# Redesigning an antibody against a DUF488 protein

The target is a bacterial DUF488 domain-containing protein, and the binder is an antibody Fv with a heavy chain (HC) and a light chain (LC). All structures and outcomes here are computed predictions, untested by experiment.

Target sequence: MPVKTFQIGSPRGSREGLRIGAVRFLPRGVRKQDYARRDLFDVWFPVLAPSRKLLRALKNKDFTAAVRKSFFARYKKEMLASTDAKQAIELLARLGKRTDISVGCYCADEHMCHRSVLHALIRRAARKRM

Starting design: VH: EVQLEESGGGLVTPGGSLRLSCAASGYKSGFVELSWVRQTPEKRLEWVAFIWLGIGTTSYPDTVKGRFTISRDDAKNTLYLQMSSLQSEDTAMYYCTRFFFAEYEYWGRGTTLTVSS VL: QAVVTQESALTTSPGETVTLTCRSSTGAITDDQYMNWVQEKPDHLFTGLIGATSNRNAGVPVRFSGSLIGGKAALTITGAQTEDEAIYFCALINTEYDVFGGGTKLTVL

Here is the predicted structure of the unmutated complex.
């Protein structure tokens, strides 16, 4: 069962399983104990989120194709340079073979958000051979 | 450059209603979170509403909850604050602010609300 | 719910280093909380200086820095200038609400 993606706050889909929020900052306007009930996420997992520095680099910029390509390349570099992030990606890749899990962030369009890059990293980790 | 311009303030009697507006200009990226903050005559700052653009959640302090409603019109890039059951304690300069990932960044010039009999 | 407390006034001189502090009634700042610093200059002109506890906003001079010292937020002005005379508000930010302190009036003589 491959790991799925979701938008935080969207209605839960079939076989999403555990919703893992790969975001740097917690949602505002909701009590933390209500995150799961309000369809946000079940687990906050910022180790797989863009850094605060990377997010601030997007401030006041149009999210053009060039900016998006740079952001995704930098996000991938951050994930691959972090032992904790790599181990978390390996864990999710292995867990996804045993149970339903999904990774998500705030953007409506998956292809405009780091969750598409994260999803690709997890799938690559699930397919690699010894 | 992002600029925020408030309008719609005025003089209202207790129990009255008023809607404030905030127009954005120079905007280059999507809103993350928009807020209303007021400064009282005693110079205290008080947050009175925010709307988080991710899923549209709103929040209010107990002092205004049930009386104030924040909303937005994305087509017009305009933020609103609908106020009802106004009291003298609501007299303040009201500022529109942009809040980006735990940062109050930009502030408008404010619009004055006076609640007086 | 939290009450945020600041010095009411501080005086410094040009070239001096001054530190403004901001305390939460709920104790030390936790990982899901942030402090902001906002400057008010004459004619009700508000500028965000420091967000997310230590992030300097664009265009803010490098002499301004934000940090946590002993669980309190601190705004440090290294080499204060006469144009730094202003009122400085801190705000506690969490997932449910924002609370501002009473403001510190900084005088530069």
């Amino acid at each position: 069962m491959p790991v799925k993606t979701f938008q935080i706050g969207s209605p839960r889909g079939s076989r999403e399983g555990l919703r893992i929020g790969a975001v740097r900052f917690l949602p505002r306007g909701v009590r933390k104990q209500d995150y799961a009930r309000r369809d946000l996420f079940d687990v906050w997992f910022p180790v797989l989120a863009p850094s605060r520095k990377l997010l601030r680099a997007l401030k006041n910029k149009d999210f053009t194709a060039a900016v998006r390509k740079s952001f995704f390349a930098r996000y991938k570099k951050e994930m691959l340079a972090s032992t904790d992030a790599k181990q978390a990606i390996e864990l999710l890749a292995r867990l996804g073979k045993r149970t339903d899990i999904s990774v998500g962030c705030y953007c409506a369009d998956e292809h405009m958000c780091h969750r598409s890059v994260l999803h690709a990293l997890i799938r690559r980790a699930a397919r690699k051979r010894m | 450059e992002v600029q925020l311009e408030e309008s719609g303030g005025g003089l209202v009697t207790p129990g009255g209603s008023l809607r404030l507006s905030c127009a954005a200009s120079g905007y280059k990226s999507g809103f993350v979170e928009l807020s209303w903050v007021r400064q009282t005559p005693e110079k205290r700052l008080e947050w009175v509403a925010f709307i988080w653009l991710g899923i549209g959640t709103t929040s209010y302090p107990d002092t205004v909850k049930g009386r104030f409603t924040i909303s937005r019109d994305d087509a017009k890039n305009t933020l609103y604050l609908q106020m009802s059951s106004l009291q003298s304690e609501d007299t303040a300069m009201y500022y529109c602010t942009r809040f980006f990932f735990a940062e109050y960044e930009y502030w408008g010039r404010g619009t004055t609300l006076t609640v007086s009999s | 719910q939290a009450v945020v407390t600041q010095e009411s006034a501080l005086t410094t001189s040009p070239g001096e280093t001054v530190t403004l502090t901001c305390r939460s009634s709920t104790g030390a700042i936790t990982d899901d909380q942030y402090m902001n610093w906002v400057q008010e200059k004459p004619d009700h002109l508000f500028t965000g200086l420091i967000g997310a506890t230590s992030n300097r906003n664009a265009g803010v001079p490098v002499r301004f820095s934000g940090s946590l010292i002993g669980g309190k937020a601190a705004l440090t002005i290294t080499g204060a200038q006469t144009e730094d005379e202003a009122i400085y508000f801190c705000a506690l930010i969490n997932t449910e609400y924002d609370v501002f302190g009473g403001g510190t009036k900084l005088t530069v003589l």

Numbering runs sequentially along each chain. Binder residues carry HC or LC, and residues without a prefix belong to the target.

The starting design sits across two stretches of the target. Around the loop from Phe25 to Arg31, HC Phe50 and HC Trp52 supply aromatic contacts, while HC Glu33 and LC Asp98 form salt bridges with Arg28. The third HC binding loop reaches the other stretch, at Leu55, Lys59 and Asn60. Each trial modifies the working design, meaning the best so far, and is compared with it.

## Trial 1: HC serine 59 to lysine, HC phenylalanine 100 to histidine

HC Ser59 grazes Gly29, and HC Phe100 rests against Leu55 and Lys59. If these changes go ahead, the starting design is predicted to remain the better binder. HC Lys59 meets Gly29, while HC His100 hydrogen-bonds to Lys59 through backbone but leaves Leu55. Added positive charge near Arg28 and Arg31 may be the cost.

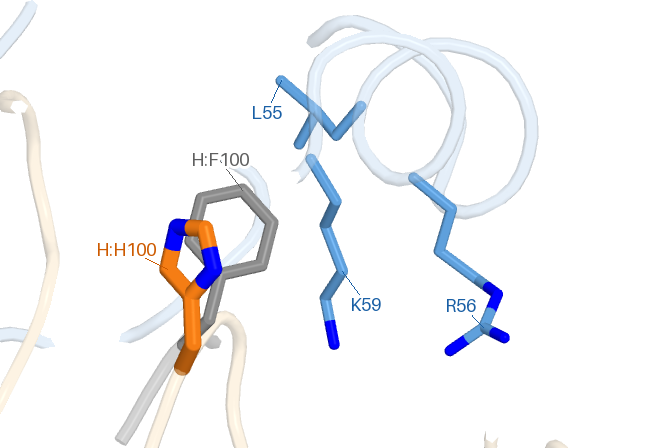
HC phenylalanine 100 to histidine, with the old side chain gray, the new one orange, and target Leu55, Arg56 and Lys59 blue. Throughout, dashed lines are the polar contacts of just the one model drawn; a bond that most other predictions lack is treated as absent in the text.

## Trial 2: HC tryptophan 52 to phenylalanine, HC isoleucine 55 to leucine

HC Trp52 contacts Pro27 and Tyr106, while HC Ile55 only brushes Ile8 and Leu40. These changes in the second HC loop are predicted to favor binding, and both are carried forward. HC Phe52 adds Arg28 to its contacts, and HC Leu55 settles against Ile8, Pro27 and Leu40. The smaller ring and differently branched side chain probably fit this largely nonpolar patch more closely.

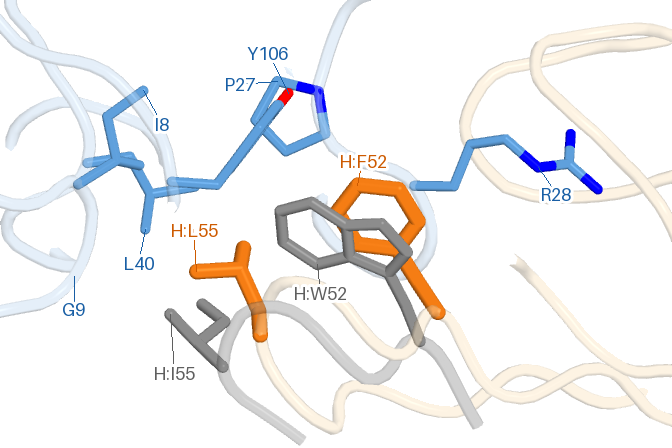
HC tryptophan 52 to phenylalanine and HC isoleucine 55 to leucine, beside Ile8, Pro27, Arg28, Leu40 and Tyr106.

## Trial 3: HC phenylalanine 50 to lysine, LC aspartate 98 to glutamate

HC Phe50 lies against Arg28 and Gly29, and LC Asp98 pairs with Arg28. Introduce these changes and the model gives a decline in binding. HC Lys50 puts a like charge beside Arg28, and LC Glu98 holds no steady contact. The arginine loses both an aromatic neighbor and a salt bridge, either of which could matter.

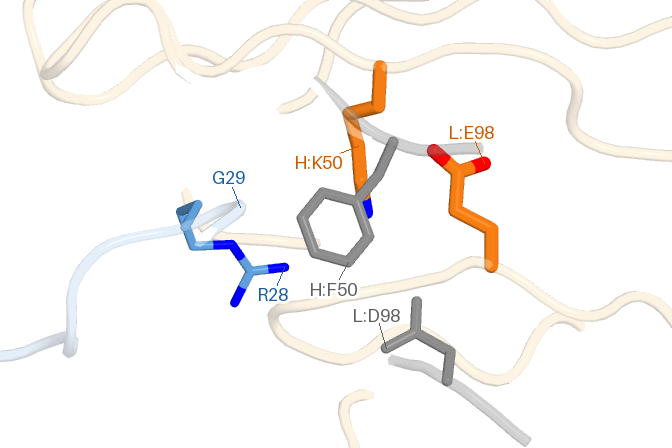
HC phenylalanine 50 to lysine and LC aspartate 98 to glutamate, beside Arg28 and Gly29.

## Trial 4: HC glycine 26 to glutamine, HC phenylalanine 50 to glutamate

HC Gly26 has no lasting target contact, and HC Phe50 again starts against Arg28 and Gly29. Compared with the working design, the pair produces much looser predicted binding. HC Gln26 stays off the target. HC Glu50 forms a salt bridge with Arg28, but HC Phe52 loses Pro27 and Arg28. With both charges faring poorly at HC position 50, the ring itself seems important.

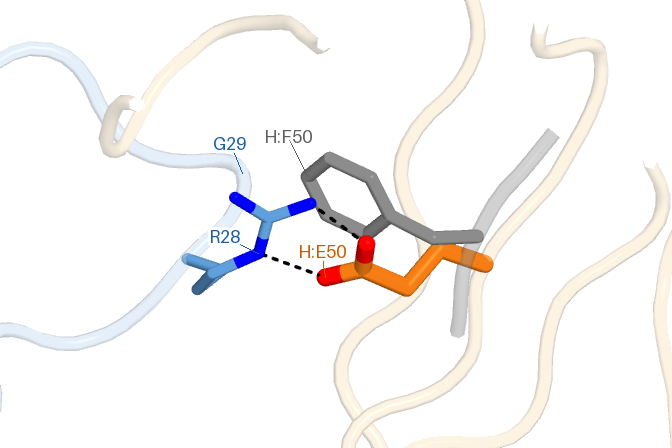
HC phenylalanine 50 to glutamate, beside Arg28 and Gly29.

## Trial 5: HC tyrosine 104 to phenylalanine, LC asparagine 94 to valine

HC Tyr104 makes no steady contact, and LC Asn94 hydrogen-bonds to Arg28 through backbone. Relative to the working design, predicted binding is essentially unchanged, so neither change is kept. HC Phe104 remains out of contact, and LC Val94 preserves the bond, probably because it needs no particular side chain there.

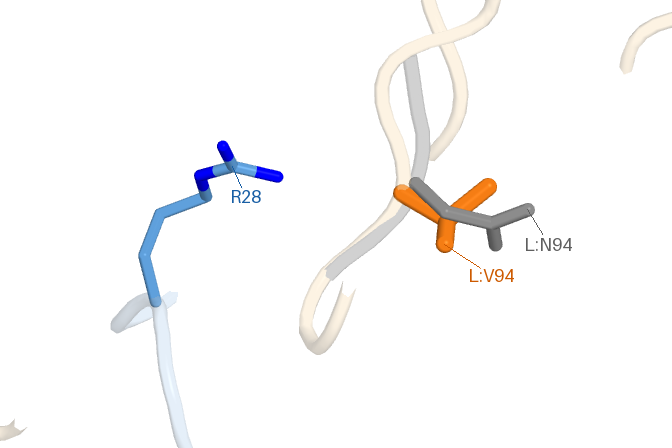
LC asparagine 94 to valine, beside Arg28.

## Trial 6: HC threonine 58 to tyrosine, LC threonine 95 to lysine

HC Thr58 skims Gly29, while LC Thr95 touches Leu26 and shares a backbone hydrogen bond with Gly29. If these changes are made, the working design is expected to stay ahead. HC Tyr58 gains nothing. LC Lys95 retains the bond but trades Leu26 for Lys32, where charge repulsion is a plausible penalty.

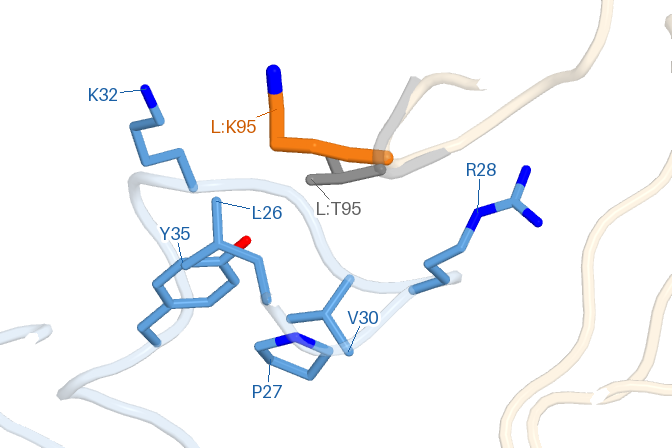
LC threonine 95 to lysine, with Leu26, Arg28, Lys32 and Tyr35 nearby.

## Trial 7: HC glutamate 33 to aspartate, HC phenylalanine 101 to tyrosine

HC Glu33 forms a salt bridge with Arg28, and HC Phe101 contacts Phe25 and Leu55. Together these changes favor binding in the prediction, and both join the working design. HC Asp33 has no steady contact in this model. HC Tyr101 meets Phe25, Leu26 and Arg28, hydrogen-bonds to the Leu26 backbone, and makes a backbone-mediated bond with Arg52. Its added hydroxyl may help, although neither change is tested alone.

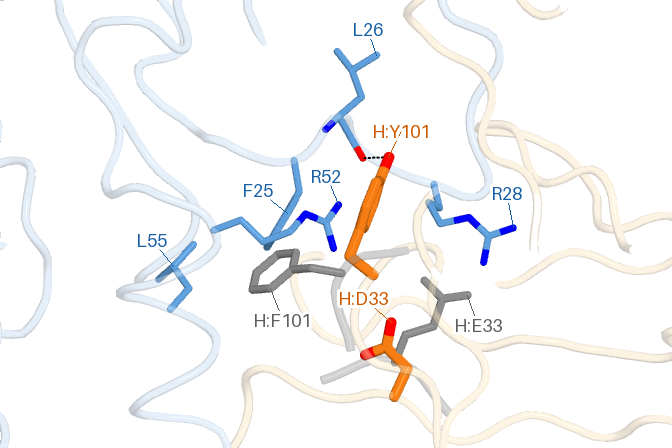
HC phenylalanine 101 to tyrosine and HC glutamate 33 to aspartate, among Phe25, Leu26, Arg28, Arg52 and Leu55.

## Trial 8: HC leucine 55 to tryptophan, HC threonine 57 to asparagine

HC Leu55 now touches Ile8, Pro27, Leu40 and Tyr106. HC Thr57 hydrogen-bonds to the Arg28 backbone and contacts Gly29 and Val30. Make both changes and the result is a steep decline in predicted binding. HC Trp55 reaches only Gly9 and Leu40, while HC Asn57 keeps just the hydrogen bond. Tryptophan is probably too bulky here, and asparagine lacks threonine's methyl group for nonpolar contact.

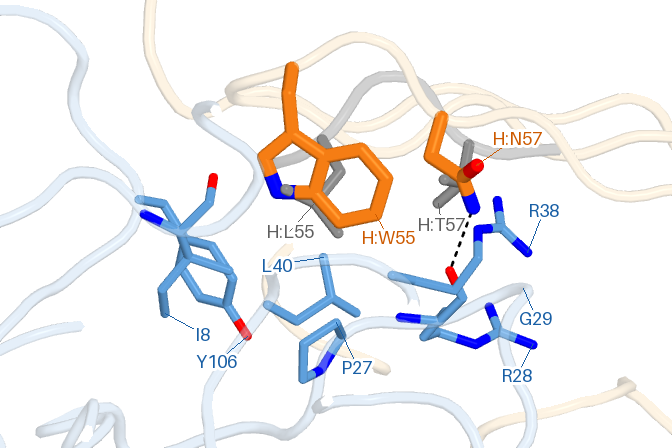
HC leucine 55 to tryptophan and HC threonine 57 to asparagine, near Ile8, Pro27, Arg28, Gly29 and Leu40.

## Trial 9: HC phenylalanine 31 to arginine, HC phenylalanine 50 to proline

HC Phe31 sits against Leu55 and Leu58, and HC Phe50 against Arg28 and Gly29. Next to the working design, this variant shows far looser modelled binding. HC Arg31 shifts to Phe63, HC Pro50 loses steady contact, and HC Phe52 leaves Pro27 and Tyr106. Removing two rings likely undermines the packing, and proline may also distort the backbone.

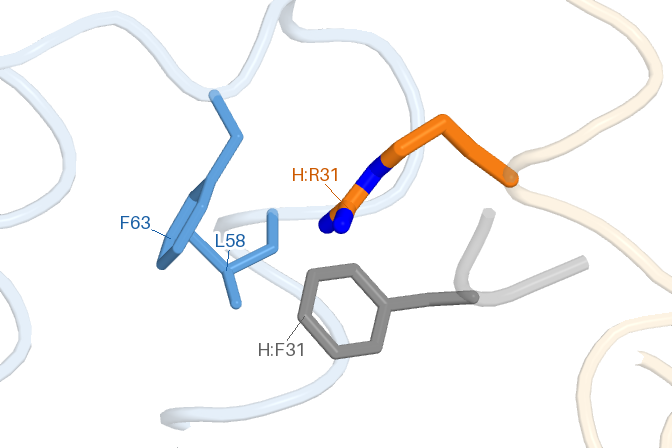
HC phenylalanine 31 to arginine near Leu58 and Phe63, with the old binder overlaid on the new pose.

## Trial 10: HC phenylalanine 100 to tryptophan, LC tyrosine 34 to phenylalanine

HC Phe100 spans Phe25, Leu55, Arg56 and Lys59, while LC Tyr34 just reaches Arg52. Predicted binding deteriorates relative to the working design. Phe25 now meets LC Phe34 instead of HC Trp100, and HC Tyr101 loses Leu26 and Arg28. The larger ring may displace its neighbor.

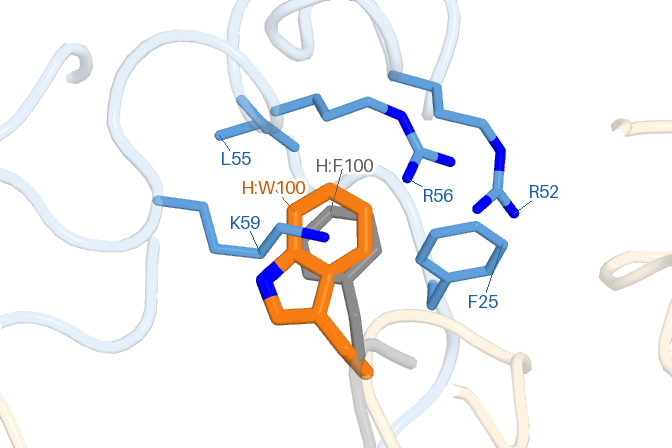
HC phenylalanine 100 to tryptophan, among Phe25, Arg52, Leu55, Arg56 and Lys59.

## Trial 11: HC serine 59 to tyrosine, HC arginine 98 to valine

HC Ser59 grazes Gly29, and HC Arg98 hydrogen-bonds to Asn60 despite lying near the like-charged Lys59. If these changes go ahead, the working design is predicted to be much the better binder. HC Tyr59 leans on Gly29, and HC Val98 has no steady contact. Losing the Asn60 bond may matter, but so may bulk at HC position 59, as in trial 1.

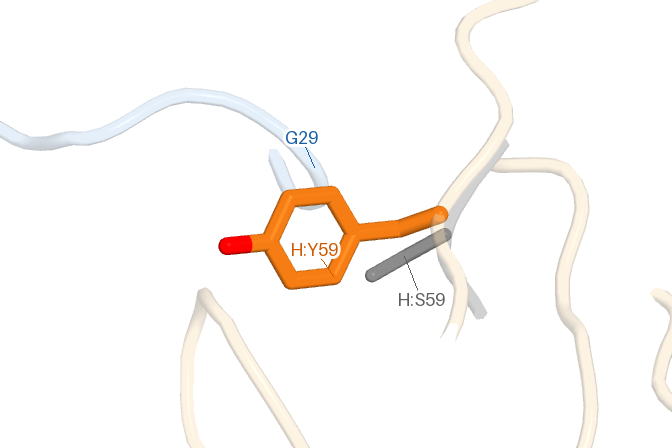
HC serine 59 to tyrosine, beside Gly29.

## Trial 12: HC phenylalanine 100 to glutamine, HC glutamate 105 to aspartate

HC Phe100 contacts Phe25, Leu55, Arg56 and Lys59, and HC Glu105 pairs with Lys59. These changes in the third HC loop are computed to favor binding, and both are retained. HC Gln100 touches Lys59 and hydrogen-bonds to it through backbone, while HC Asp105 keeps the salt bridge. HC Phe31 gains Phe25, Leu26 and Arg28, suggesting a useful rearrangement. Histidine makes the same Lys59 contacts in trial 1, so those alone do not explain the gain.

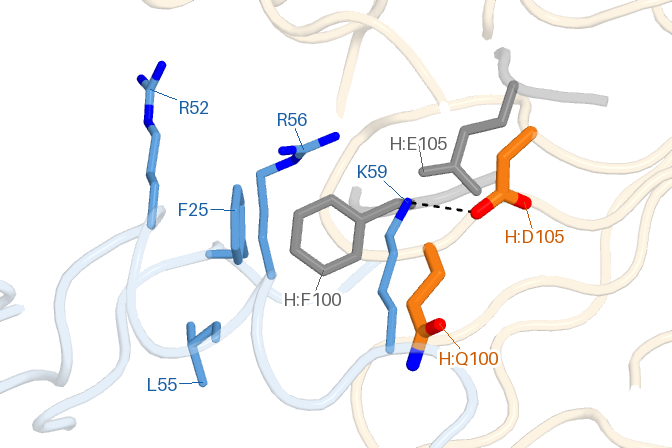
HC phenylalanine 100 to glutamine and HC glutamate 105 to aspartate, near Phe25, Leu55, Arg56 and Lys59.

## Trial 13: HC phenylalanine 52 to alanine, HC phenylalanine 99 to aspartate

HC Phe52 touches Pro27, Arg28 and Tyr106, and HC Phe99 also borders Arg28. Introduce this pair and predicted binding declines. HC Ala52 scarcely reaches Arg28, while HC Asp99 forms a salt bridge with it. As in trial 4, a new charge pair apparently cannot make up for lost aromatic packing.

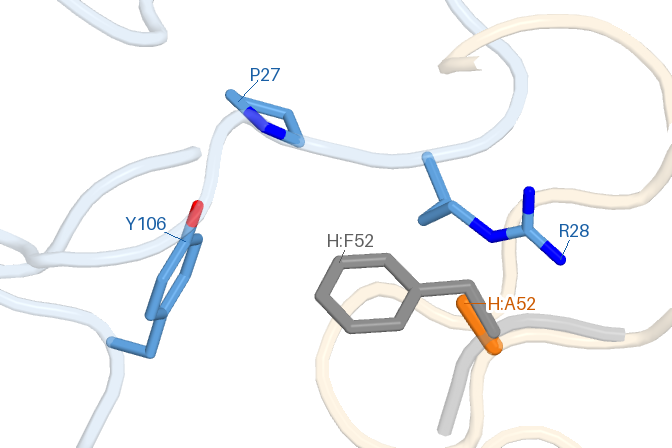
HC phenylalanine 52 to alanine, beside Pro27, Arg28 and Tyr106.

## Trial 14: HC phenylalanine 99 to leucine, LC asparagine 55 to tyrosine

HC Phe99 contacts Arg28, and LC Asn55 contacts Arg56. Compared with the working design, these changes produce roughly equivalent predicted binding and are set aside. HC Leu99 only brushes Arg28, and LC Tyr55 stays against Arg56. The ring at HC position 99 looks dispensable.

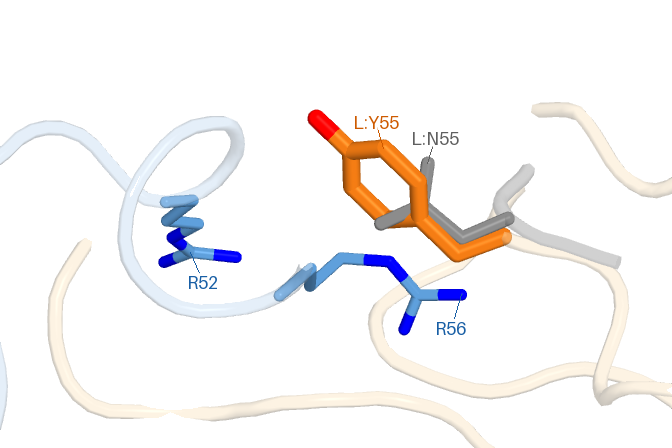
LC asparagine 55 to tyrosine, near Arg52 and Arg56.

## Trial 15: HC tyrosine 101 to tryptophan, HC aspartate 105 to tyrosine

HC Tyr101 now lies against Phe25, Leu55 and Lys59, and HC Asp105 pairs with Lys59. Modelled binding deteriorates sharply. HC Trp101 loses Lys59, HC Tyr105 touches it without a salt bridge, and HC Phe31 leaves Phe25, Leu26 and Arg28. Both the missing charge and the added bulk could contribute.

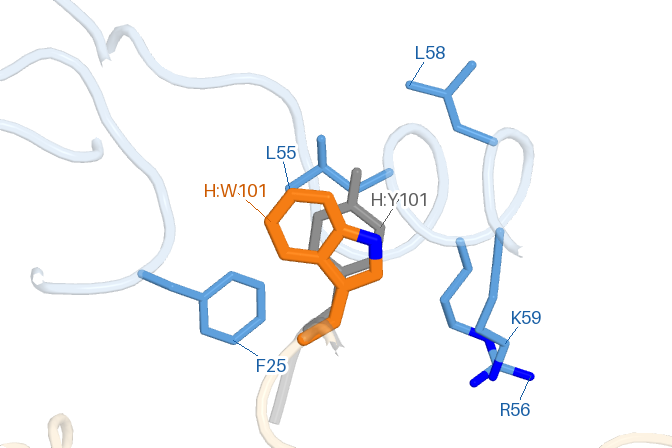
HC tyrosine 101 to tryptophan, among Phe25, Leu55, Arg56, Leu58 and Lys59.

## Trial 16: HC lysine 28 to isoleucine, HC phenylalanine 99 to valine

HC Lys28 touches Asn60 and pairs with Asp62, while HC Phe99 borders Arg28. If these changes are made, the working design is expected to be about matched, so it stays. Neither new residue holds a steady contact, although HC Tyr27 picks up Lys61 and Asp62. The old contacts seem to be replaceable.

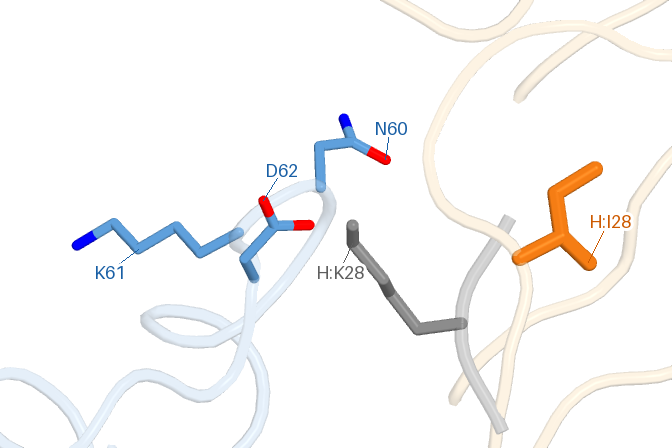
HC lysine 28 to isoleucine, near Asn60, Lys61 and Asp62.

## Trial 17: HC phenylalanine 52 to tryptophan, LC serine 54 to asparagine

HC Phe52 contacts Pro27, Arg28 and Tyr106, while LC Ser54 has no steady partner. These changes are predicted to disfavor binding. HC Trp52 keeps the same partners and LC Asn54 finds none, but HC Phe31 loses Leu26 and Arg28. The larger ring may crowd this site, consistent with trial 2.

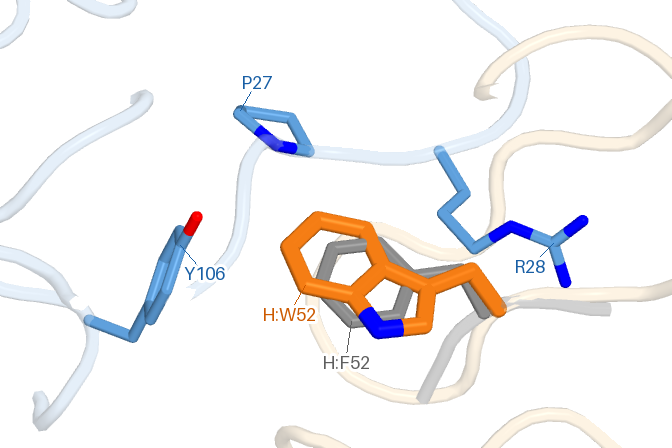
HC phenylalanine 52 to tryptophan, beside Pro27, Arg28 and Tyr106.

## The resulting design and what the target asks of a binder

The best design comes from trial 12 and carries HC Asp33, Phe52, Leu55, Gln100, Tyr101 and Asp105. It is predicted to bind far better than the start, with a confidently modelled interface.

Final design: VH: EVQLEESGGGLVTPGGSLRLSCAASGYKSGFVDLSWVRQTPEKRLEWVAFIFLGLGTTSYPDTVKGRFTISRDDAKNTLYLQMSSLQSEDTAMYYCTRFQYAEYDYWGRGTTLTVSS VL: QAVVTQESALTTSPGETVTLTCRSSTGAITDDQYMNWVQEKPDHLFTGLIGATSNRNAGVPVRFSGSLIGGKAALTITGAQTEDEAIYFCALINTEYDVFGGGTKLTVL

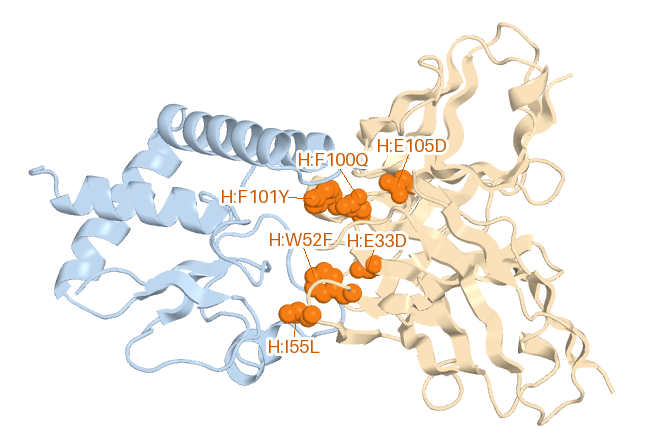
The final complex, with the target pale blue, the binder pale orange, and side chains that differ from the start as orange spheres.

The predictions favor surrounding Arg28 with both rings and acids. Phenylalanines at HC positions 31, 50 and 52 supply the rings, while LC Asp98 and HC Asp33, which does reach the arginine in the final model, supply salt bridges. Nearby, they favor leucine at HC position 55 against Ile8 and Leu40, and threonine at HC position 57 along the target loop.

On the other stretch, the favored combination is HC Tyr101 across Phe25 and Leu55, HC Gln100 and an acidic HC position 105 at Lys59, and HC Arg98 at Asn60. HC positions 28, 99 and 104 and LC positions 55 and 94 appear more tolerant.

The predictions argue against replacing the rings at HC positions 31, 50 and 52, placing lysine beside the basic target loop, or using tryptophan at HC positions 52, 55, 100 and 101. Because every trial pairs two changes, each of these single-position preferences remains an inference.